# Fitting an antibody to an acidic patch on an acetyltransferase domain

One glutamate stands out at this site: it sits in a helix, within a run of acidic residues, with the starting antibody's heavy chain gathered around it. It belongs to our target, an N-acetyltransferase domain-containing protein from Methanohalophilus. No affinity measurements back what follows, and the structures and outcomes are all predictions.

Target sequence: MELVEILWTEGLDSFDEVYQVRKEVFIGEQDVPEELEIDEIDSIATHITLFDKNRPIATGRLFKKNDTYYIGRVCVLSNSRG

Starting antibody Fv: VH: QVQLQQSGAELVKPGASVKLSCKASGYPENDKAVNWVRQRPEQGLEWIGWIHPKYDITQYNEKFKGKATLTTDTSSSTAYMQLSRLTSEDSAVYFCARLEYGLGYGYWGQGTLVTVSA VL: DIVMTQSPATLSVTPGDRVSLSCRASQSIKHGLHWYQQKSHESPRLLIKYTSELESGIPSRFSGSGSGSDFTLSINSVEPEDVGVYYCQNSLGITYTFGAGTKLELK

Predicted structure:
């Protein structure tokens, strides 16, 4: 995987790609960890999505409350895990 | 099984305030937001806002800023909505609701009727 | 804000009819649209999530389709128990706006 495109989005802009990665991890695993769950915080968070060409392969989210930053919802497709 | 139990009907006078409650049970978790929805007589559904108890973060429909104030009591798994400076236009059923897997409101309270009458 | 427009306002049907309810968004919401049913004096019930995903326990006669700004809820053979008001909801954006509803009633 020599070239990975990175996309930063706000809120639910381009959330289809985030949803696709989280959903694909849900299908590929028997247990659904709490950190993969979609919630209302997604509408106010900053999202990163990594692409292998046009395929979203990983995602994560970042949001701030006061002076604390929270990182979560980190998902990587099994074929892309190292 | 998640259940949302709302407080009873309110009959109040114009200018007053009222505080409605929504208690979660089944899976009493502090990590789930509570959404509020208004339905005036013979009208549709209006989203008011949500509050996330873990992060104490709120989002409001701009229409309801200054009218509604959302709070939580995490020790009792209860969300509250205070409605201020009530007028007859505020007479409605108020629902609380929760997302199901982040995809639409799969859990709804039974609704609380608020009647504002002189 | 994204305005959701539902049509028709009222639809009178006979059991067994195939019906389609329209929902249009004022701008693209991709697939972030949900459908609800509300029967008289009840809370709304989630039918269809994310345009076309049928909620567990909902009869297979219900289906959803569309994308972007134009969405349809279909009932392939209406039953008397389907009487009620049907709402669409945008779930993409900062606010979660609902349409005004389509009332489904028996002739």
């Amino acid at each position: 995987m020599e070239l990975v495109e990175i996309l930063w989005t706000e809120g639910l802009d381009s959330f289809d790609e985030v949803y696709q990665v989280r959903k694909e991890v849900f299908i590929g695993e028997q247990d659904v960890p709490e950190e993969l769950e979609i919630d209302e915080i997604d509408s106010i968070a900053t999202h990163i999505t990594l692409f292998d060409k046009n395929r979203p392969i990983a995602t994560g989210r970042l949001f701030k409350k006061n002076d604390t930053y929270y990182i979560g919802r980190v998902c990587v497709l099994s074929n892309s895990r190292g | 099984q998640v259940q949302l139990q709302q407080s009873g009907a309110e009959l109040v006078k114009p200018g007053a305030s009222v505080k409605l409650s929504c208690k979660a049970s089944g899976y009493p978790e502090n990590d789930k937001a509570v959404n509020w929805v208004r339905q005036r007589p013979e009208q549709g559904l209006e989203w008011i806002g949500w509050i996330h108890p873990k992060y104490d973060i709120t989002q409001y429909n701009e229409k309801f800023k200054g009218k509604a104030t959302l709070t939580t009591d995490t020790s009792s798994s209860t969300a509250y909505m205070q409605l201020s400076r009530l007028t007859s236009e505020d007479s409605a059923v108020y629902f609380c609701a929760r997302l199901e897997y982040g995809l639409g409101y799969g859990y709804w309270g039974q609704g609380t009727l608020v009647t504002v009458s002189a | 804000d994204i305005v959701m427009t539902q049509s028709p306002a009222t639809l009178s049907v006979t059991p067994g009819d195939r019906v389609s309810l329209s929902c249009r968004a004022s701008q693209s919401i991709k697939h972030g649209l949900h459908w609800y049913q509300q029967k008289s004096h009840e809370s709304p019930r989630l039918l269809i999530k994310y345009t076309s995903e049928l909620e567990s326990g909902i009869p297979s006669r219900f289906s959803g389709s569309g994308s972007g700004s134009d969405f349809t809820l279909s009932i392939n053979s209406v039953e008397p128990e389907d009487v009620g008001v049907y709402y669409c909801q945008n779930s993409l954006g900062i606010t979660y706006t609902f349409g005004a509803g389509t009332k489904l009633e028996l002739k």

H: and L: mark the antibody's heavy and light chains, numbered sequentially along each. Residues without a prefix are the target's, including that glutamate, Glu40. Each step edits the best design so far and is compared with it.

## The loops around Glu40

Step 1. Does H:D31R/H:L103R/L:G93A/L:Y96F damage the interface?

Prediction: No, binding likely holds.

H:Arg31 removes a like charge near Glu34, and H:Arg103 reaches Ile38, where the leucine had no steady contact. However, the pose shifts, and H:Lys32 trades its Glu37 salt bridge for backbone hydrogen bonds. Gains and losses may cancel, and the edits are not kept.

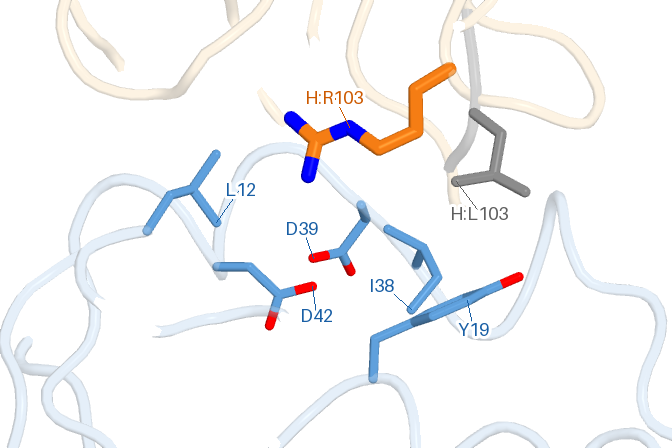
H:L103R near Ile38 and Asp39, with the old side chain in gray, the new one in orange and target residues in blue. These views use one predicted model apiece and draw its polar contacts as dashes; the text follows the consensus of the predictions, so the two can differ.

Step 2. Does H:K32F/H:L99R/L:H31G/L:L92K compromise recognition?

Prediction: No, recognition improves.

In CDR-H3, H:Leu99 only rested against Asp39 and Glu40, whereas arginine forms a salt bridge with Glu40. H:Phe32 gives up the Glu37 bridge to lie against Leu36, while the light chain loosens around Asp16. Pairing Glu40 with a positive charge is a plausible reason, though no edit is isolated. All four carry forward.

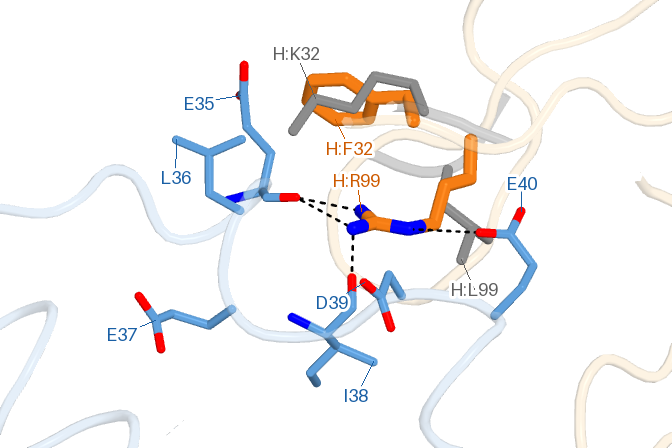
H:L99R and H:K32F beside the target stretch from Glu35 to Glu40.

Step 3. Is H:W50N/H:D56G/H:R99H/H:L103Y a better, worse or equivalent binder?

Prediction: A much worse binder.

The model cannot place this variant reliably, so only the old contacts can guide us. H:Trp50 covered Glu40, Ile41 and Ile44, a surface too broad for asparagine. Histidine is shorter than H:Arg99 and mostly neutral, so probably a poor partner for Glu40. We discard the set.

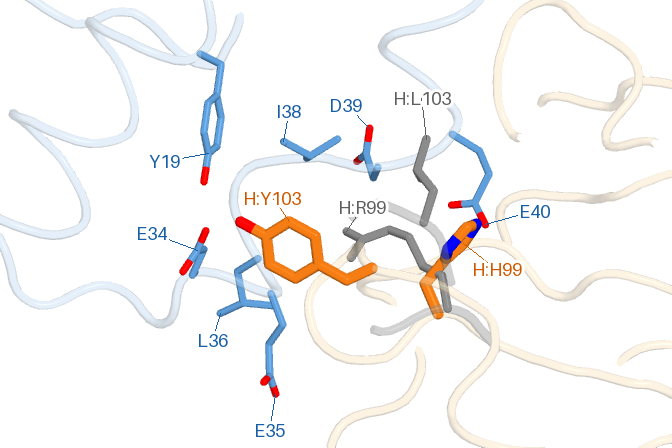
H:L103Y and H:R99H laid onto the earlier design's pose, with Ile38, Asp39 and Glu40.

## Ile38 and its neighbours

Step 4. Is binding impaired by H:Y101S/H:G102F/L:G32W?

Prediction: Not at all; it is greatly enhanced.

Two glycines without steady contacts become aromatics. H:Phe102 settles against Tyr19 and Ile38, and L:Trp32, in CDR-L1, against Leu12, Phe15 and Ile38. H:Ser101 keeps the tyrosine's contact with Glu34. Covering this hydrophobic patch from both chains likely explains the gain, and the variant becomes the best design so far.

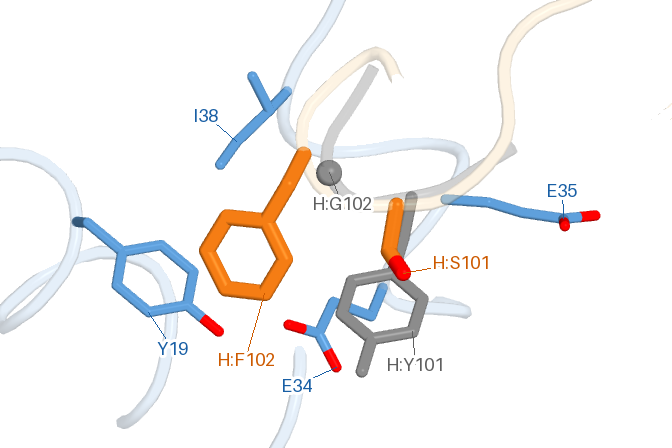
H:Y101S and H:G102F with Tyr19, Glu34 and Ile38.

Step 5. Would H:F32H/H:R98L/H:S101D/L:G93R damage the interface?

Prediction: Yes, binding likely suffers badly.

H:Arg98 had a salt bridge to Glu35, which leucine cannot make. H:His32 leaves Glu35 and Leu36, and H:Asp101 loses Glu34, as might be expected between two acids. L:Arg93 gains a bridge to Asp13, apparently too little to compensate. None is kept.

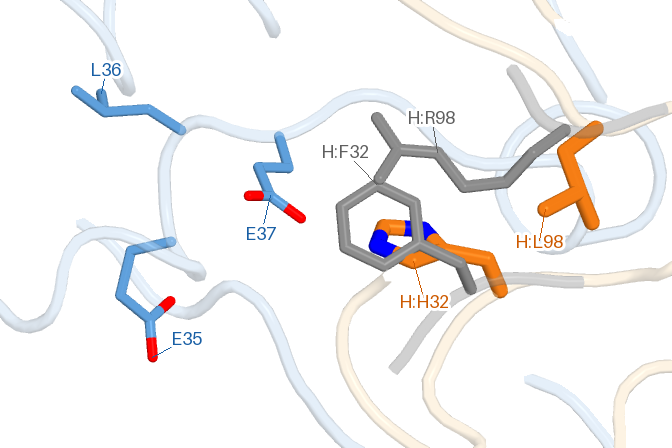
H:F32H and H:R98L near Glu35, Leu36 and Glu37.

Step 6. Is recognition compromised by H:I57L/L:K30S/L:Y96W?

Prediction: No, it is essentially unaffected.

Leucine meets Ile41, Phe63 and Lys65 just as H:Ile57 did, and L:Lys30 was only grazing Ser14. L:Trp96 loses the tyrosine's hydrogen bond to Ser43 but stays against Glu40, suggesting that bond is dispensable. The best design so far stands.

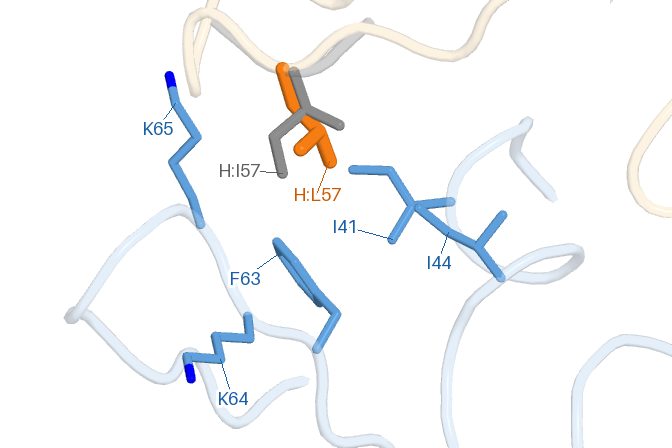
H:I57L among Ile41, Phe63 and Lys65.

Step 7. How does H:D31P/H:F32I/H:N35S/H:L103F compare: better, worse or equivalent?

Prediction: Far worse.

H:Asn35 hydrogen-bonded to Glu40, which the shorter serine hardly reaches. H:Ile32 keeps Leu36 but loses Glu35. H:Phe103 exchanges the leucine's Glu40 contact for Leu12, while neighbouring H:Phe102 comes off Ile38. A looser hold on Glu40 may be part of the cost, and we drop these edits.

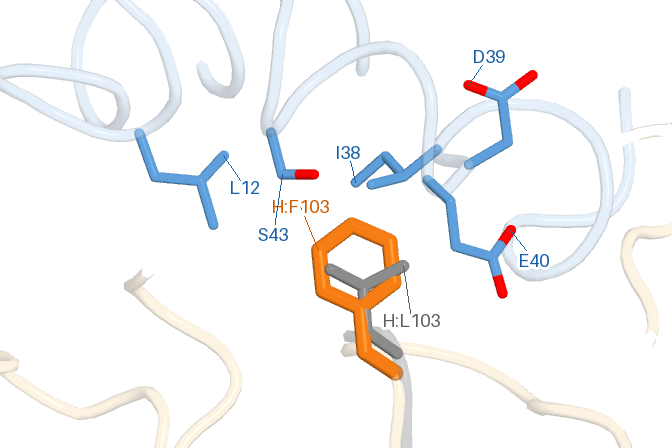
H:L103F with Leu12, Ile38, Asp39 and Glu40.

Step 8. Does H:E100Y/H:L103E/L:W32V impair binding?

Prediction: Yes, severely.

Valine makes none of L:Trp32's contacts with Leu12, Phe15 and Ile38. H:Glu103 abandons the leucine's place along Ile38 to Glu40 and ends up near Glu34, acid facing acid. H:Tyr100 removes a like charge beside Glu35, but the lost packing probably outweighs that. The set is discarded.

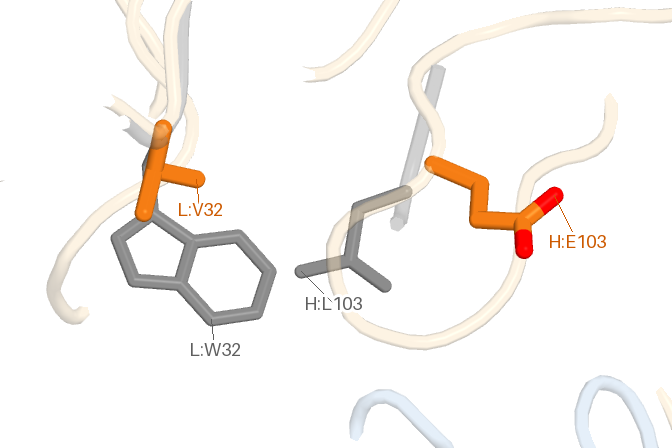
H:L103E and L:W32V, with the old binder laid onto the new pose and no target residue close enough to draw.

## The light chain's side of the site

Step 9. Is the interface harmed by H:A33K/H:Q59W/H:E100R/L:K92Y?

Prediction: Yes, binding likely suffers heavily.

No dependable pose emerges, so the cause is uncertain. L:Lys92, in CDR-L3, had formed a salt bridge with Asp13, which tyrosine cannot replace. H:Ala33 sat directly against Glu40, where lysine may lack room despite its complementary charge. Nothing carries forward.

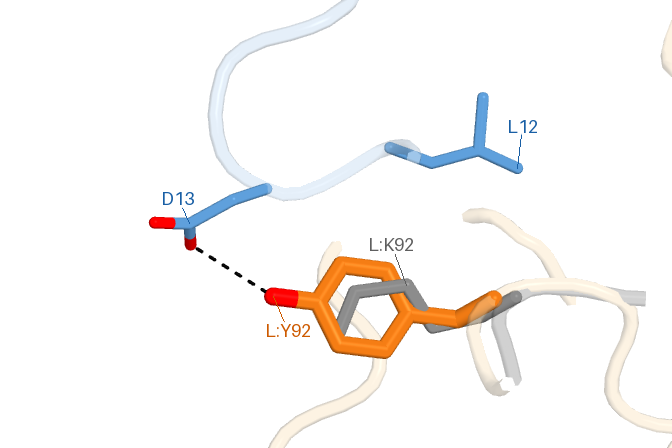
L:K92Y beside Leu12 and Asp13.

Step 10. Does H:R98Y/L:Y50F/L:Y96D compromise recognition?

Prediction: Yes, recognition is compromised.

L:Tyr96 lay against Glu40 and Ser43, and aspartate contacts neither. Phenylalanine and tryptophan were tolerated here in steps 1 and 6, so a ring seems to suit Glu40 better than another acid. H:Tyr98 also loses the Glu35 salt bridge, which leaves the blame unclear. We keep none of them.

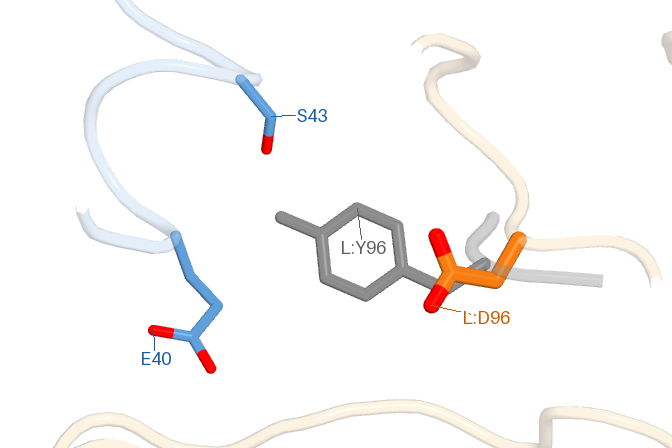
L:Y96D next to Glu40 and Ser43.

Step 11. Does H:L103V/L:S91I/L:G93S make a better, worse or equivalent binder?

Prediction: A worse binder.

Valine is hydrophobic but shorter than H:Leu103, and loses its contacts with Ile38, Asp39 and Glu40. The light-chain positions only brush the target before and after. Lost reach is a reasonable explanation, even though L:Trp32 picks up a hydrogen bond to Asp16. The leucine stays, as do both light-chain residues.

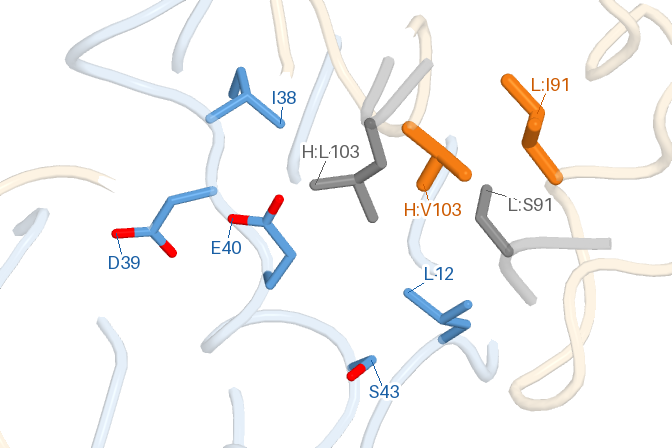
H:L103V and L:S91I with Leu12, Ile38, Asp39, Glu40 and Ser43.

## CDR-H2 and the rim of the interface

Step 12. Is binding impaired by H:A33P/H:Y55P/H:D56E?

Prediction: Yes, greatly impaired.

H:Tyr55 spanned Ile41 and Phe63, while proline touches Phe63 and Tyr70 but loses Ile41. H:Glu56 keeps the backbone hydrogen bond to Lys65 without the aspartate's salt bridge. H:Pro33 still meets Glu40, though two new prolines may strain the loops. These edits are dropped.

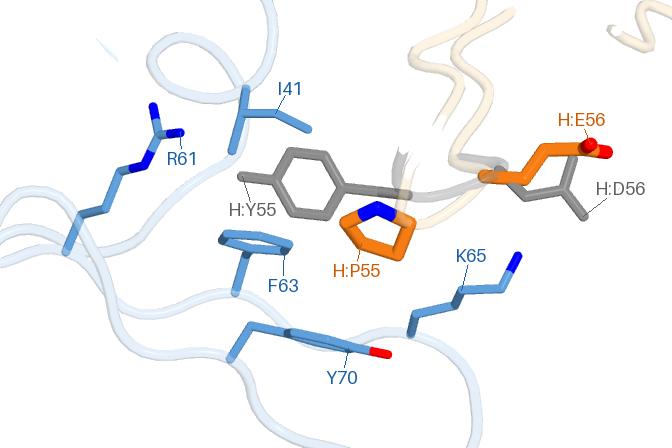
H:Y55P and H:D56E near Ile41, Phe63, Lys65 and Tyr70.

Step 13. Would H:Y107L damage the interface?

Prediction: No, binding likely holds.

The tyrosine only skimmed Glu35, and leucine has no steady contact. The H:Arg98 salt bridge to Glu35 disappears too, as does the like-charge approach of H:Glu100. Either these offset each other or that bridge matters less than steps 5 and 10 might suggest. The tyrosine stays.

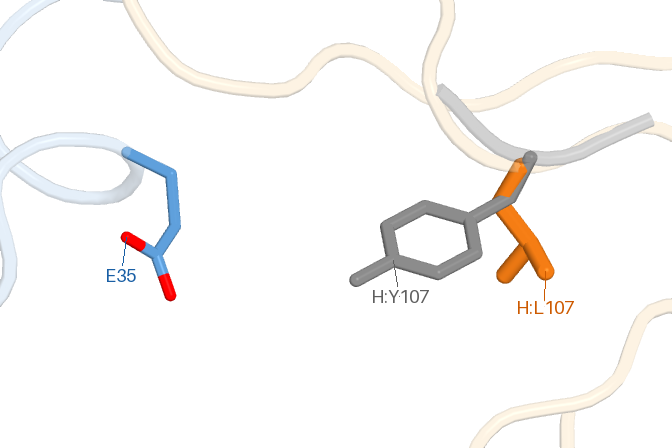
H:Y107L near Glu35.

Step 14. Does H:H52D compromise recognition?

Prediction: No, recognition improves.

Aspartate keeps the histidine's contact with Ile41 but brings a negative charge close to Asp39, and H:Arg99 loses its packing against Ile38. The contacts do not explain the gain. Still, this edit is made alone, so it earns the credit and carries forward.

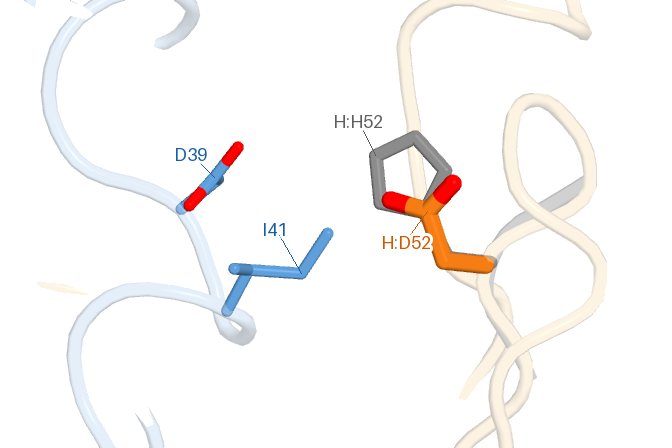
H:H52D beside Asp39 and Ile41.

## Along the acidic stretch

Step 15. Better, worse or equivalent: H:N35K/H:S101R/H:L103K/L:S91V?

Prediction: Much worse.

Three added positive charges face an acidic surface, yet the model finds no convincing pose. They replace H:Asn35's hydrogen bond to Glu40, H:Ser101's contact with Glu34 and H:Leu103's packing. Long charged side chains may not fit all these places at once. The set is discarded.

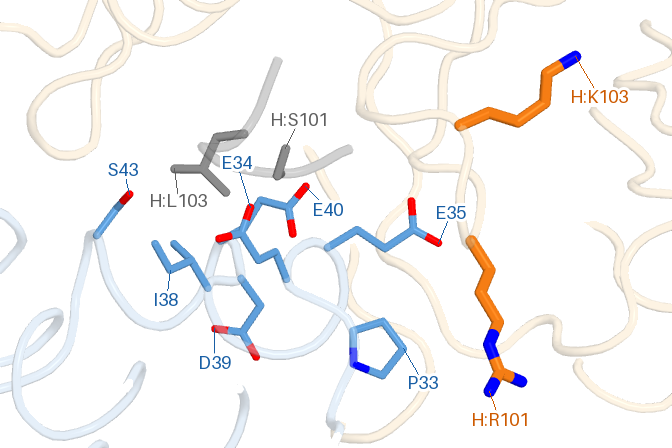
H:L103K and H:S101R laid onto the earlier design's pose, with Glu34, Ile38, Asp39 and Glu40.

Step 16. Is binding impaired by H:I57L/H:R99I/L:S91T/L:K92G?

Prediction: Yes, impaired.

H:Arg99 bridged to Glu40 and hydrogen-bonded to the backbone of Glu35 and Ile38, whereas isoleucine merely touches Glu40. L:Gly92 forfeits the Asp13 salt bridge. Since H:I57L was tolerated in step 6 and L:Thr91 changes little, the lost charges are the likelier cause. We keep the previous design.

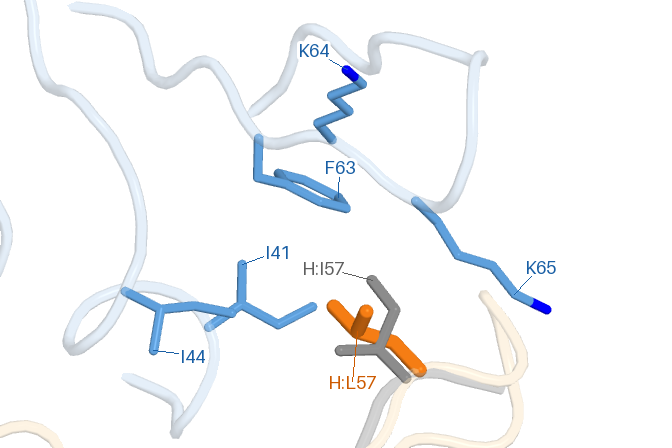
H:I57L with Ile41, Phe63 and Lys65.

Step 17. Does H:F32H/H:L103K/L:K92I damage the interface?

Prediction: Yes, binding likely suffers badly.

This time H:His32 retains Glu35 and Leu36. H:Lys103, however, loses the leucine's packing, and L:Ile92 keeps Leu12 without the Asp13 bridge. Those losses probably outweigh new hydrogen bonds from H:Tyr27 to Glu35 and H:Tyr105 to Glu40. These edits are also dropped.

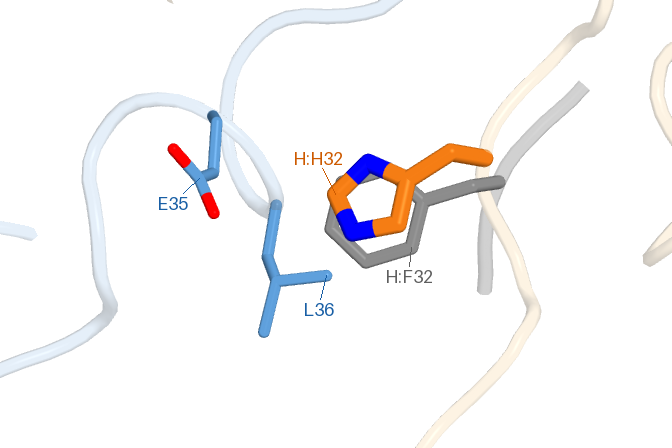
H:F32H against Glu35 and Leu36.

## The assembled interface

The best design overall comes from step 14 and carries H:K32F/H:H52D/H:L99R/H:Y101S/H:G102F/L:H31G/L:G32W/L:L92K. It is predicted to bind far better than the start, with a confidently modelled interface.

Final antibody Fv: VH: QVQLQQSGAELVKPGASVKLSCKASGYPENDFAVNWVRQRPEQGLEWIGWIDPKYDITQYNEKFKGKATLTTDTSSSTAYMQLSRLTSEDSAVYFCARRESFLGYGYWGQGTLVTVSA VL: DIVMTQSPATLSVTPGDRVSLSCRASQSIKGWLHWYQQKSHESPRLLIKYTSELESGIPSRFSGSGSGSDFTLSINSVEPEDVGVYYCQNSKGITYTFGAGTKLELK

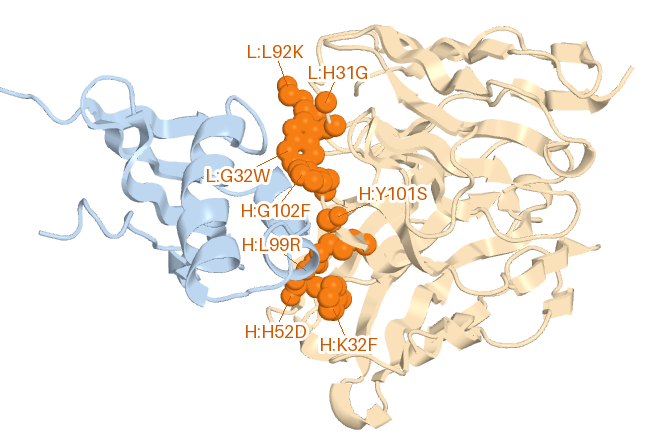
The final complex, with the target in pale blue, the binder in pale orange and side chains that differ from the start as orange spheres.

## What this target wants

The predictions favor well-placed charges surrounded by close packing, although most evidence comes from grouped edits. At Glu40, they favor H:Arg99 for a salt bridge, H:Asn35 for a hydrogen bond, a small H:Ala33, and aromatics at H:50 and L:96. At Asp13, they favor L:Lys92.

The hydrophobic patch of Leu12, Phe15, Tyr19 and Ile38 appears to want large rings, supplied by H:Phe102 and L:Trp32. Beside them, H:Leu103 lies along Ile38 to Glu40, and no variant replacing it comes out ahead. H:Phe32 covers Leu36. In CDR-H2, the predictions favor H:Tyr55 against Ile41 and Phe63, isoleucine or leucine at H:57, H:Asp56 opposite Lys65 and, for reasons unexplained, H:Asp52.

They argue against shrinking the main packing residues, placing acids at H:101, H:103 or L:96, and adding prolines to CDR-H1 and CDR-H2. Nor do they reward positive charge added wholesale: on this acidic target, the favored basic residues are those that reach a specific partner while leaving the surrounding packing intact.